Engineer: The target is the HK97 gp10 family phage protein from Enterococcus: MALKKIVIQSIEKEIDNYAKKMEKIIKEEAHVKTGALRDSITIEKESDGSRLIGVDVAKLKSDPRNVGGLDYSIPYYKGHSGYTIRPRKAKALSWVGKDGKRHFAKSVYIPPHAGDPFLKRAVLRRPKL

The starting minibinder is: MSPREEELAARLIVEGRRRMREIVERDAELALETEPGESPAMVIRDGRLFFNPSEGVLRDVERLVRAA

Predicted complex (target, then binder):
């Protein structure tokens, strides 16, 4: 009992350490203008012991730098055609720009994007064990 | 804990780390694919990296404990 518990605890610590290193690498690879995507990268531990490392959708959607408050993580990763963001209930879109100031617009056009597979690049950069 | 038990724990921790390395390297290649094999330790899905090497590592640890 004591031997097994000590070994399991050490292995869990190694898993957590590796996940933290992967989180850092994923943040570095998630290149965005304002940092909203990068700052949405978190580690979540599941009941089965899994670590989920990546976009926290609630955090991304609530970031004031995120135009329109949309979960753009999947279309950003995979690529998309152009689309226009419009306010749903407000008179205008409102977000915090790279200058730290609040901006307003009646709509924002997001140009086509070929995709940015930043998770694959992070796996390619994975730390050695 | 006895000196013998401390030595065994240290050895098992080293072997667990070695097994984790093997599993991570195997499954990192699979994580670069859309639909990896069953029960992989590393999967990219829905904007996140799923990371769970525990089952394979613990299986090897259990085997070594029994052999000791």
């Amino acid at each position: 009992m004591a031997l097994k518990k000590i070994v399991i605890q050490s292995i869990e610590k190694e898993i957590d350490n590796y996940a933290k290193k992967m989180e850092k690498i994923i943040k570095e690879e998630a290149h965005v203008k304002t940092g909203a995507l990068r700052d949405s990268i978190t580690i979540e531990k599941e009941s089965d012991g899994s670590r989920l490392i990546g976009v926290d959708v609630a955090k991304l959607k609530s970031d004031p730098r995120n135009v329109g408050g949309l979960d753009y993580s999947i279309p950003y990763y995979k690529g998309h055609s152009g689309y226009t963001i419009r306010p749903r209930k407000a008179k205008a879109l409102s977000w915090v720009g790279k200058d730290g100031k609040r901006h307003f617009a009646k709509s924002v056009y997001i140009p086509p994007h070929a995709g940015d597979p930043f998770l694959k690049r992070a796996v390619l950069r994975r730390p050695k064990l | 804990m006895s000196p013998r038990e401390e030595e065994l724990a240290a050895r098992l921790i080293v072997e667990g780390r070695r097994r984790m390395r093997e599993i991570v390297e195997r499954d990192a290649e699979l994580a670069l694919e859309t639909e990896p094999g069953e029960s992989p330790a590393m999967v990219i899905r829905d904007g996140r990296l799923f990371f769970n090497p525990s089952e394979g590592v613990l299986r090897d640890v259990e085997r070594l404990v029994r052999a000791a």

Analyst: All structures and binding effects here are predicted by computer, not measured in a laboratory.

Engineer: The first candidate is E5->Q, in the binder's first helix, where the glutamate only grazes target L3. What happens?

Analyst: Predicted affinity holds steady. Glutamine grazes L3 too, so the charge seems unimportant. We keep the starting sequence as the working design.

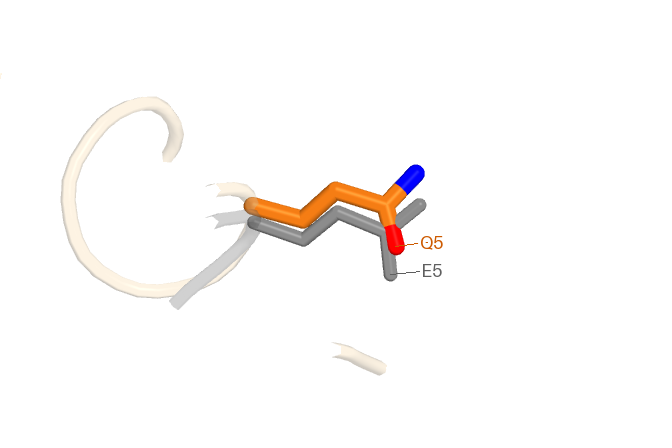
E5->Q, with no target residue near enough to draw; close-ups show old side chains in gray, new ones in orange and target residues in blue. The close-ups each come from a single predicted structure, whose polar contacts are dashed; the text goes by what most predictions agree on, which may be fewer bonds.

Engineer: What about L12->E? That leucine, on the same helix, rests against target L3 and V7.

Analyst: It is predicted to impair binding, and the model cannot place the binder reliably. Putting a charge against those greasy side chains is probably costly. Leucine stays.

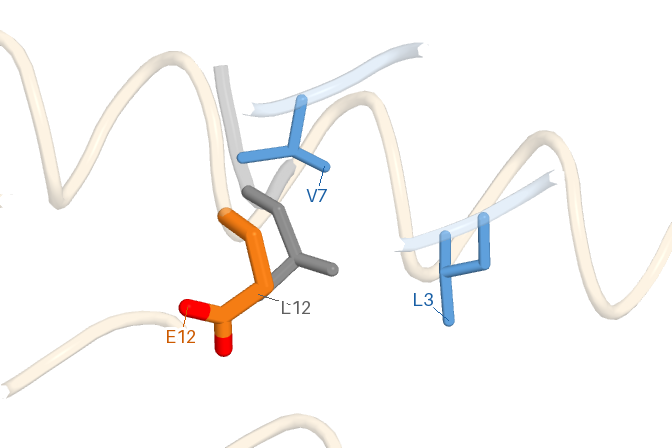
L12->E beside target L3 and V7.

Engineer: And A28->V, farther along that helix, where alanine meets target R126?

Analyst: Predicted affinity falls. Valine still meets R126, but binder V24 loses target Y18. The branched side chain may crowd the spot or suit the helix less well, so alanine remains.

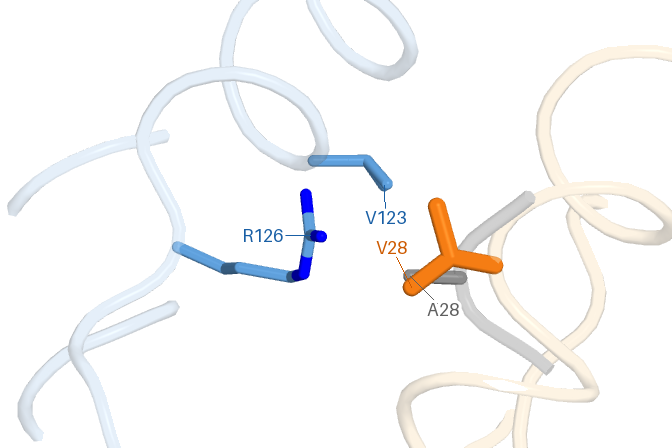
A28->V near target V123 and R126.

Engineer: R48->T is on the binder's second strand. The arginine forms a salt bridge with target E44 and lies along L52, I53 and G54.

Analyst: Predicted binding is about the same. Threonine retains only L52, and binder G47 loses its backbone hydrogen bond to target V55. The salt bridge appears dispensable, but the mutation is not adopted.

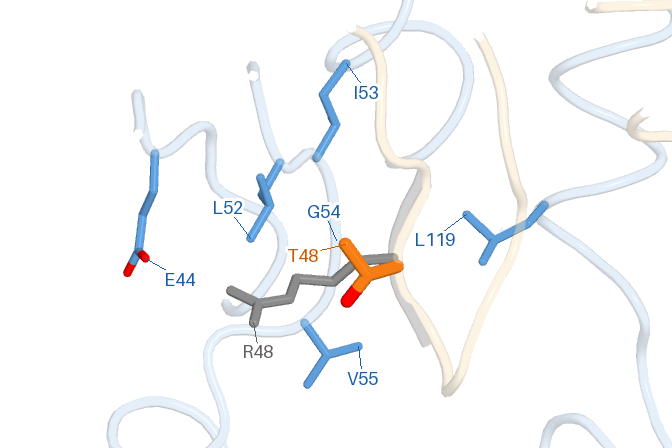
R48->T with target E44, L52, I53, G54 and V55.

Engineer: How does G47->T fare? This is that loop glycine bonded to the backbone of target V55.

Analyst: It is predicted to strengthen binding. Threonine keeps the backbone bond, nestles against target V55, S73, I74 and Y77, and hydrogen-bonds to S73. Binder D46 gains a salt bridge to target K78, though binder L49 loses target M22 and I53. A small side chain with both a methyl and a hydroxyl seems to suit this partly polar niche. T47 joins the working design.

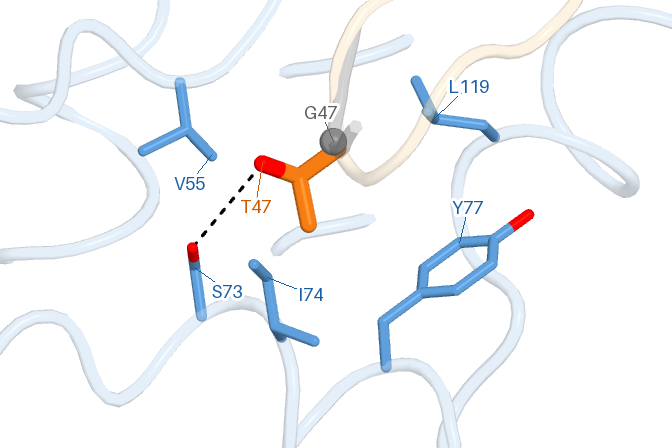
G47->T among target V55, S73, I74 and Y77.

Engineer: Next is R21->E + A28->V + F51->K. Binder R21 touches target L129 and hydrogen-bonds to its backbone, and A28 meets R126. F51, on the second strand, contacts target I15 and Y18 and pairs with the backbone of R51.

Analyst: Predicted affinity falls sharply, and no dependable bound structure emerges. A lysine in the phenylalanine's hydrophobic site is a plausible cause, but A28->V is already unfavorable alone and R21->E reverses a charge. The blame cannot be divided, and all are dropped.

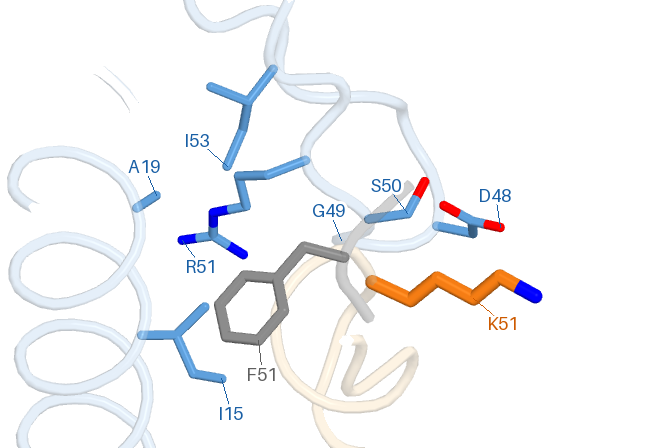
F51->K overlaid on the earlier pose, near target I15, A19, R51 and I53.

Engineer: What does L8->M do, where the first helix leans on target L3?

Analyst: It makes no real difference to predicted binding. Methionine reaches L3 as well, suggesting that either hydrophobic side chain serves. We stay with leucine.

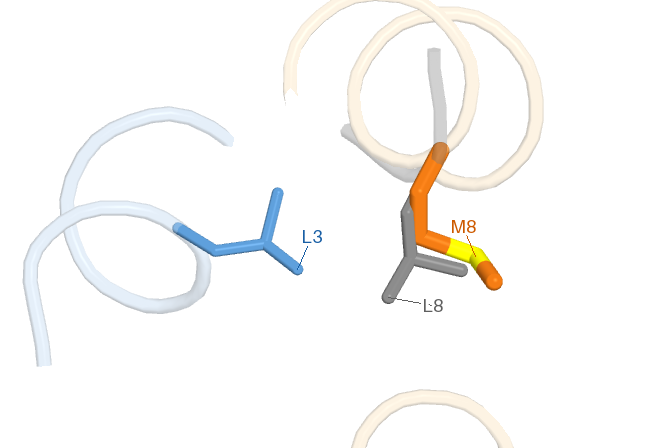
L8->M next to target L3.

Engineer: And F51->N alone, replacing the ring against target I15 and Y18?

Analyst: The binder is far less likely to bind, by the model, and its placement becomes uncertain. Asparagine could still offer the backbone bond to target R51, so losing the large nonpolar side chain is the likely problem. Phenylalanine is retained.

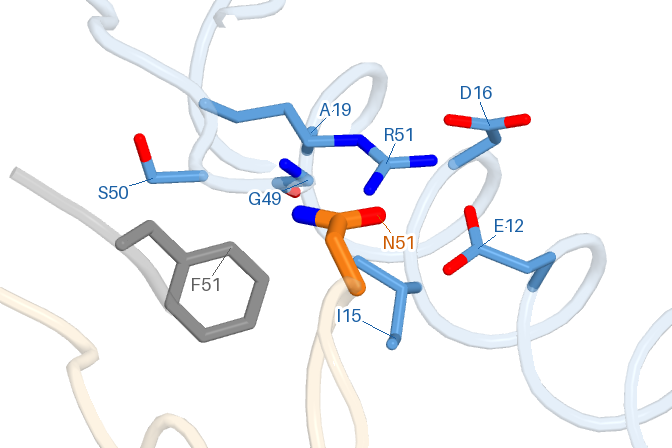
F51->N overlaid on the earlier pose, near target I15, A19, S50 and R51.

Engineer: Consider R17->F + T47->K + V61->S. R17, in the first helix, forms a salt bridge with target E14. T47 sits by target V55, S73, I74 and Y77, and V61, in the second helix, touches target V7.

Analyst: Together they are predicted to weaken binding. F17 trades the salt bridge for contact with target S10, I11 and E14. K47 keeps the backbone bond and reaches target V57 and D71, but gives up S73 and Y77, while binder D46 loses target K78. S61 hardly reaches V7. Any of these losses could matter, and the set is discarded.

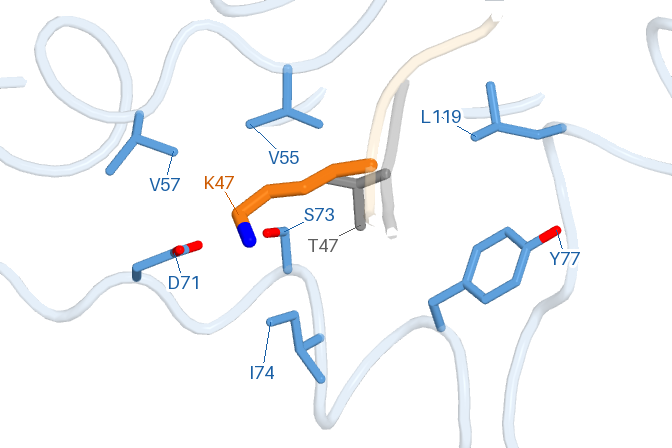
T47->K with target V55, V57, D71, S73, I74 and Y77.

Engineer: What about L49->I? This second-strand leucine contacts target I26 and V123 and pairs with the backbone of I53.

Analyst: Predicted affinity hardly moves. Isoleucine preserves the pairing and contacts target L119 instead, apparently an even exchange of hydrophobic partners. The working design is unchanged.

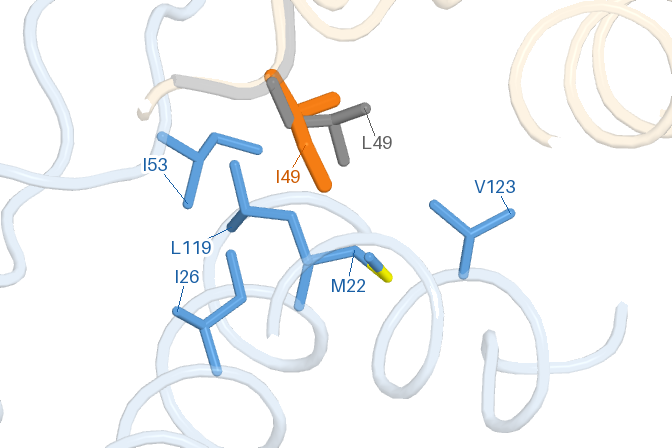
L49->I among target I26, I53, L119 and V123.

Engineer: And R21->M, replacing the arginine that touches and hydrogen-bonds to target L129?

Analyst: The model finds it about as likely to bind. Methionine lies against target Y18, K128 and L129, while binder M20 and V24 lose L129. The new packing may offset those losses and the missing hydrogen bond. Arginine stays.

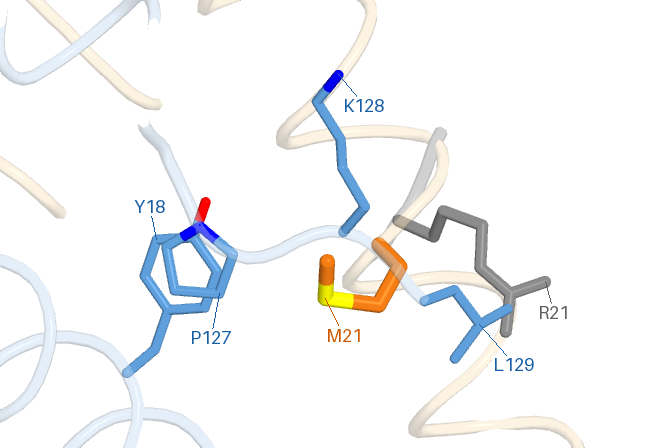
R21->M near target Y18, K128 and L129.

Engineer: R48->K changes the arginine now touching target E44, L52 and G54. Any effect?

Analyst: Very little on predicted binding. Lysine loses the salt bridge, keeps L52 and hydrogen-bonds to the backbone of target V55, and binder L49 regains target I53. As with threonine, the E44 bridge looks optional. We keep R48.

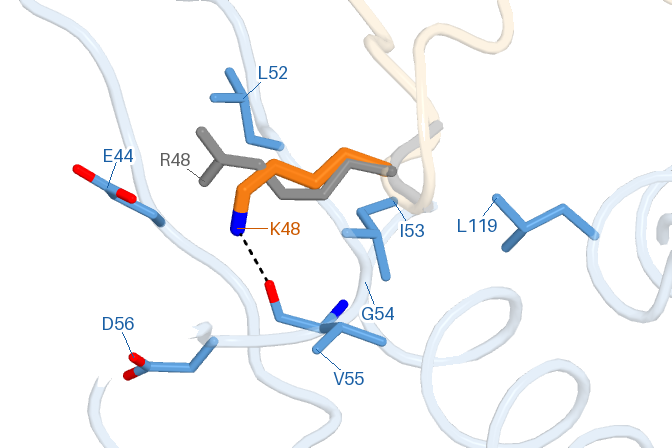
R48->K with target E44, L52, G54 and V55.

Engineer: Then there is L12->I + F50->L + F51->D. L12 touches target V7, F50 lies over target S50 and L52, and F51 sits against I15 and Y18.

Analyst: A large drop in affinity is predicted, with no trustworthy pose. Aspartate at binder position 51 is the main suspect, given the asparagine result, but the other mutations are not tested separately. None carries forward.

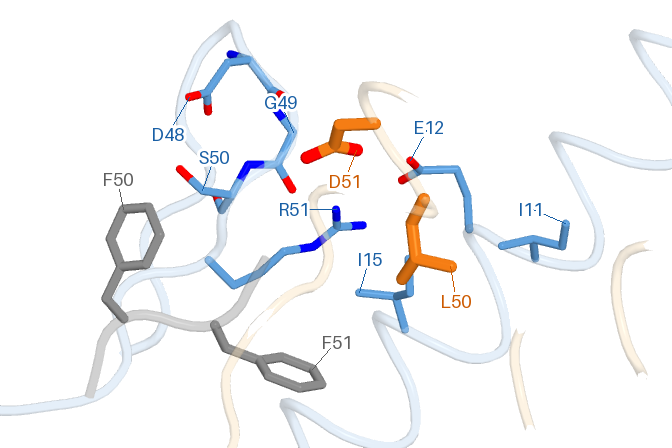
F51->D and F50->L overlaid on the earlier pose, near target I15, D48, S50 and R51.

Engineer: How about A9->V? This first-helix alanine just brushes target L3 and V7.

Analyst: Predicted affinity stays level. Valine makes fuller contact with L3, which seems to add little, so alanine remains.

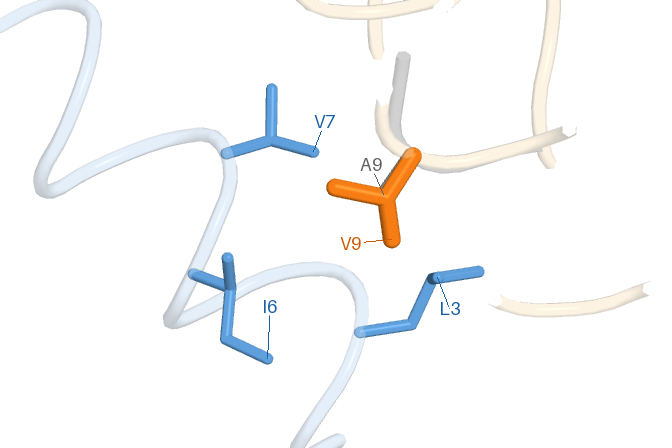
A9->V beside target L3, I6 and V7.

Engineer: T34->S is in the loop after the first helix, where threonine has only a glancing contact with target K120.

Analyst: This is predicted to improve binding. Serine hydrogen-bonds to K120, and binder L49 regains target M22. Removing the methyl may let the hydroxyl turn toward the lysine. S34 enters the working design.

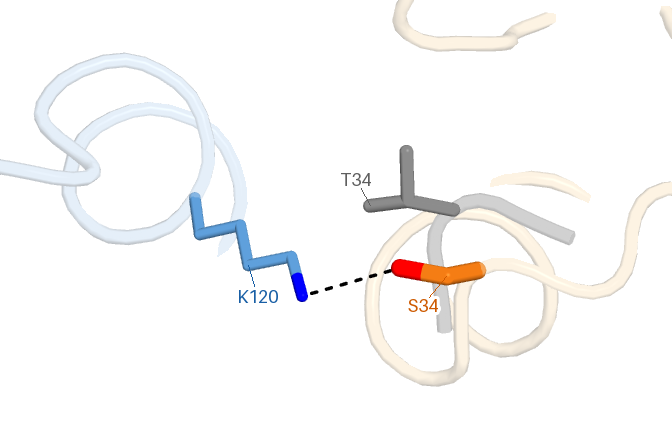
T34->S next to target K120.

Engineer: What of A9->G + R17->Y + L32->E, all in the first helix? A9 brushes target L3 and V7, R17 pairs with E14, and L32 rests on K120, V123 and L124.

Analyst: The candidate is less likely to bind, by the model. G9 still brushes the same residues. Y17 loses the salt bridge but hydrogen-bonds to target S10 and touches I11 and E14. E32 has no lasting contact, and binder V24, E29 and S34 lose their links to target Y18, R126 and K120, respectively. Losing the leucine may loosen that end, though glycine could also destabilize the helix. We keep none of them.

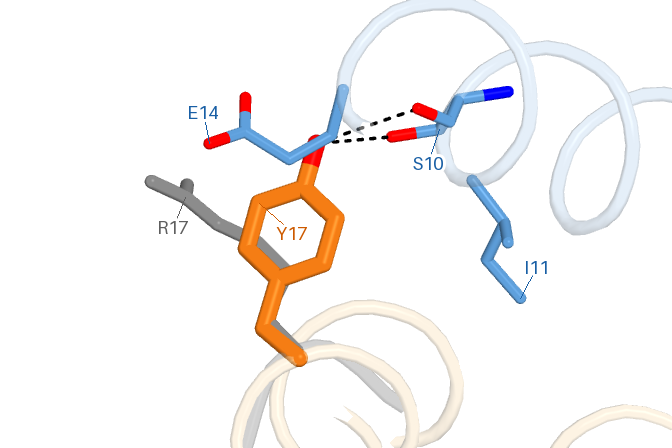
R17->Y with target S10, I11 and E14.

Engineer: And A9->L alone, at that same light contact with target L3 and V7?

Analyst: Predicted affinity falls. Leucine contacts target L3 and I6, and the binder sits differently. Since valine is tolerated, the longer side chain may be too much for the space. Alanine stays.

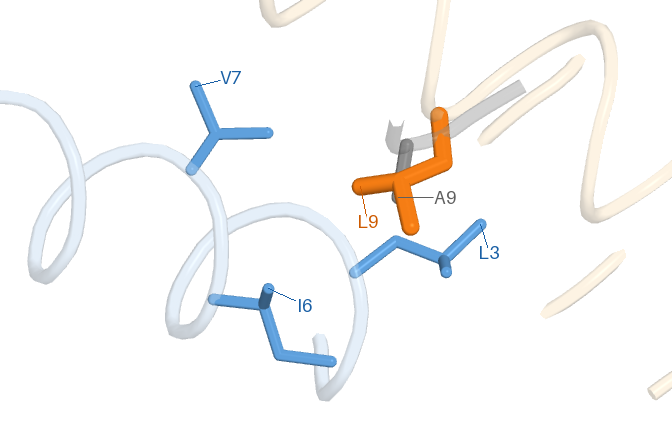
A9->L near target L3, I6 and V7.

Engineer: Now E6->R + M42->L + E55->Y. M42, on the first strand, touches target V123. Neither E6 in the first helix nor E55 in the loop before the second has a persistent target contact.

Analyst: Predicted affinity rises, and the pose shifts. L42 contacts target L119, Y55 skims target D48 and S50, and R6 makes no steady contact. Binder M20 gains target Y18, E35 forms a salt bridge with K120, and S34 now bonds to K120 through its backbone. Binder E29 loses target R126, and I44 loses L119. The new seating may explain the gain, but no single mutation can be credited. All are adopted.

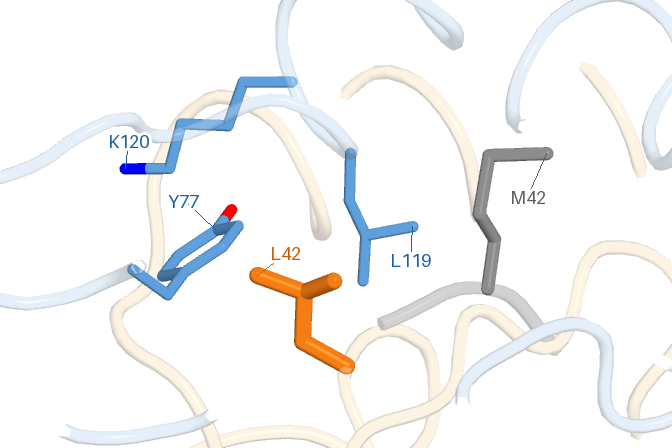
M42->L with target Y77, L119 and K120, the old binder overlaid on the new pose.

Engineer: Which design comes out best overall?

Analyst: That last one, with E6->R + T34->S + M42->L + G47->T + E55->Y relative to the start. It is predicted to bind far better, with a confidently modelled interface: MSPRERELAARLIVEGRRRMREIVERDAELALESEPGESPALVIRDTRLFFNPSYGVLRDVERLVRAA

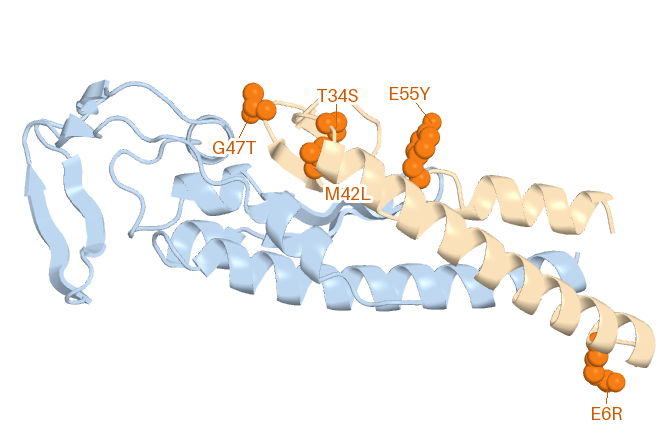
The final complex, with the target pale blue, the binder pale orange and side chains that differ from the start as orange spheres.

Engineer: So what does this target want from a binder?

Analyst: The predictions favor hydrophobic side chains along the target's first helix. Binder L8, L12 and I13 cover target L3 and V7, while M20 and V24 meet Y18 and L129. Binder V57, L58, V61 and V65 add cover from target V7 to I15, and L32 rests on V123 and L124.

They also favor a strand paired with the target's own. In the final model that pairing has slid by two residues: binder L49 bonds to target V55, and F51 to I53. F51 now sits against target M22, L119 and V123, so it still has hydrophobic surroundings, although its substitutions are tested only in the earlier pose.

Small hydroxyl-bearing residues are favored in the loops, with binder S34 by target K120 and T47 now hydrogen-bonded to D71. Binder R17, E25 and E35 form salt bridges with target E14, R126 and K120, but their individual worth is untested. Binder positions 5, 8, 21, 48 and 49 tolerate the single swaps tried.

The predictions argue against glutamate at binder position 12, polar or charged residues at 51, valine at 28 and leucine at 9. Less certainly, they favor keeping position 32 hydrophobic.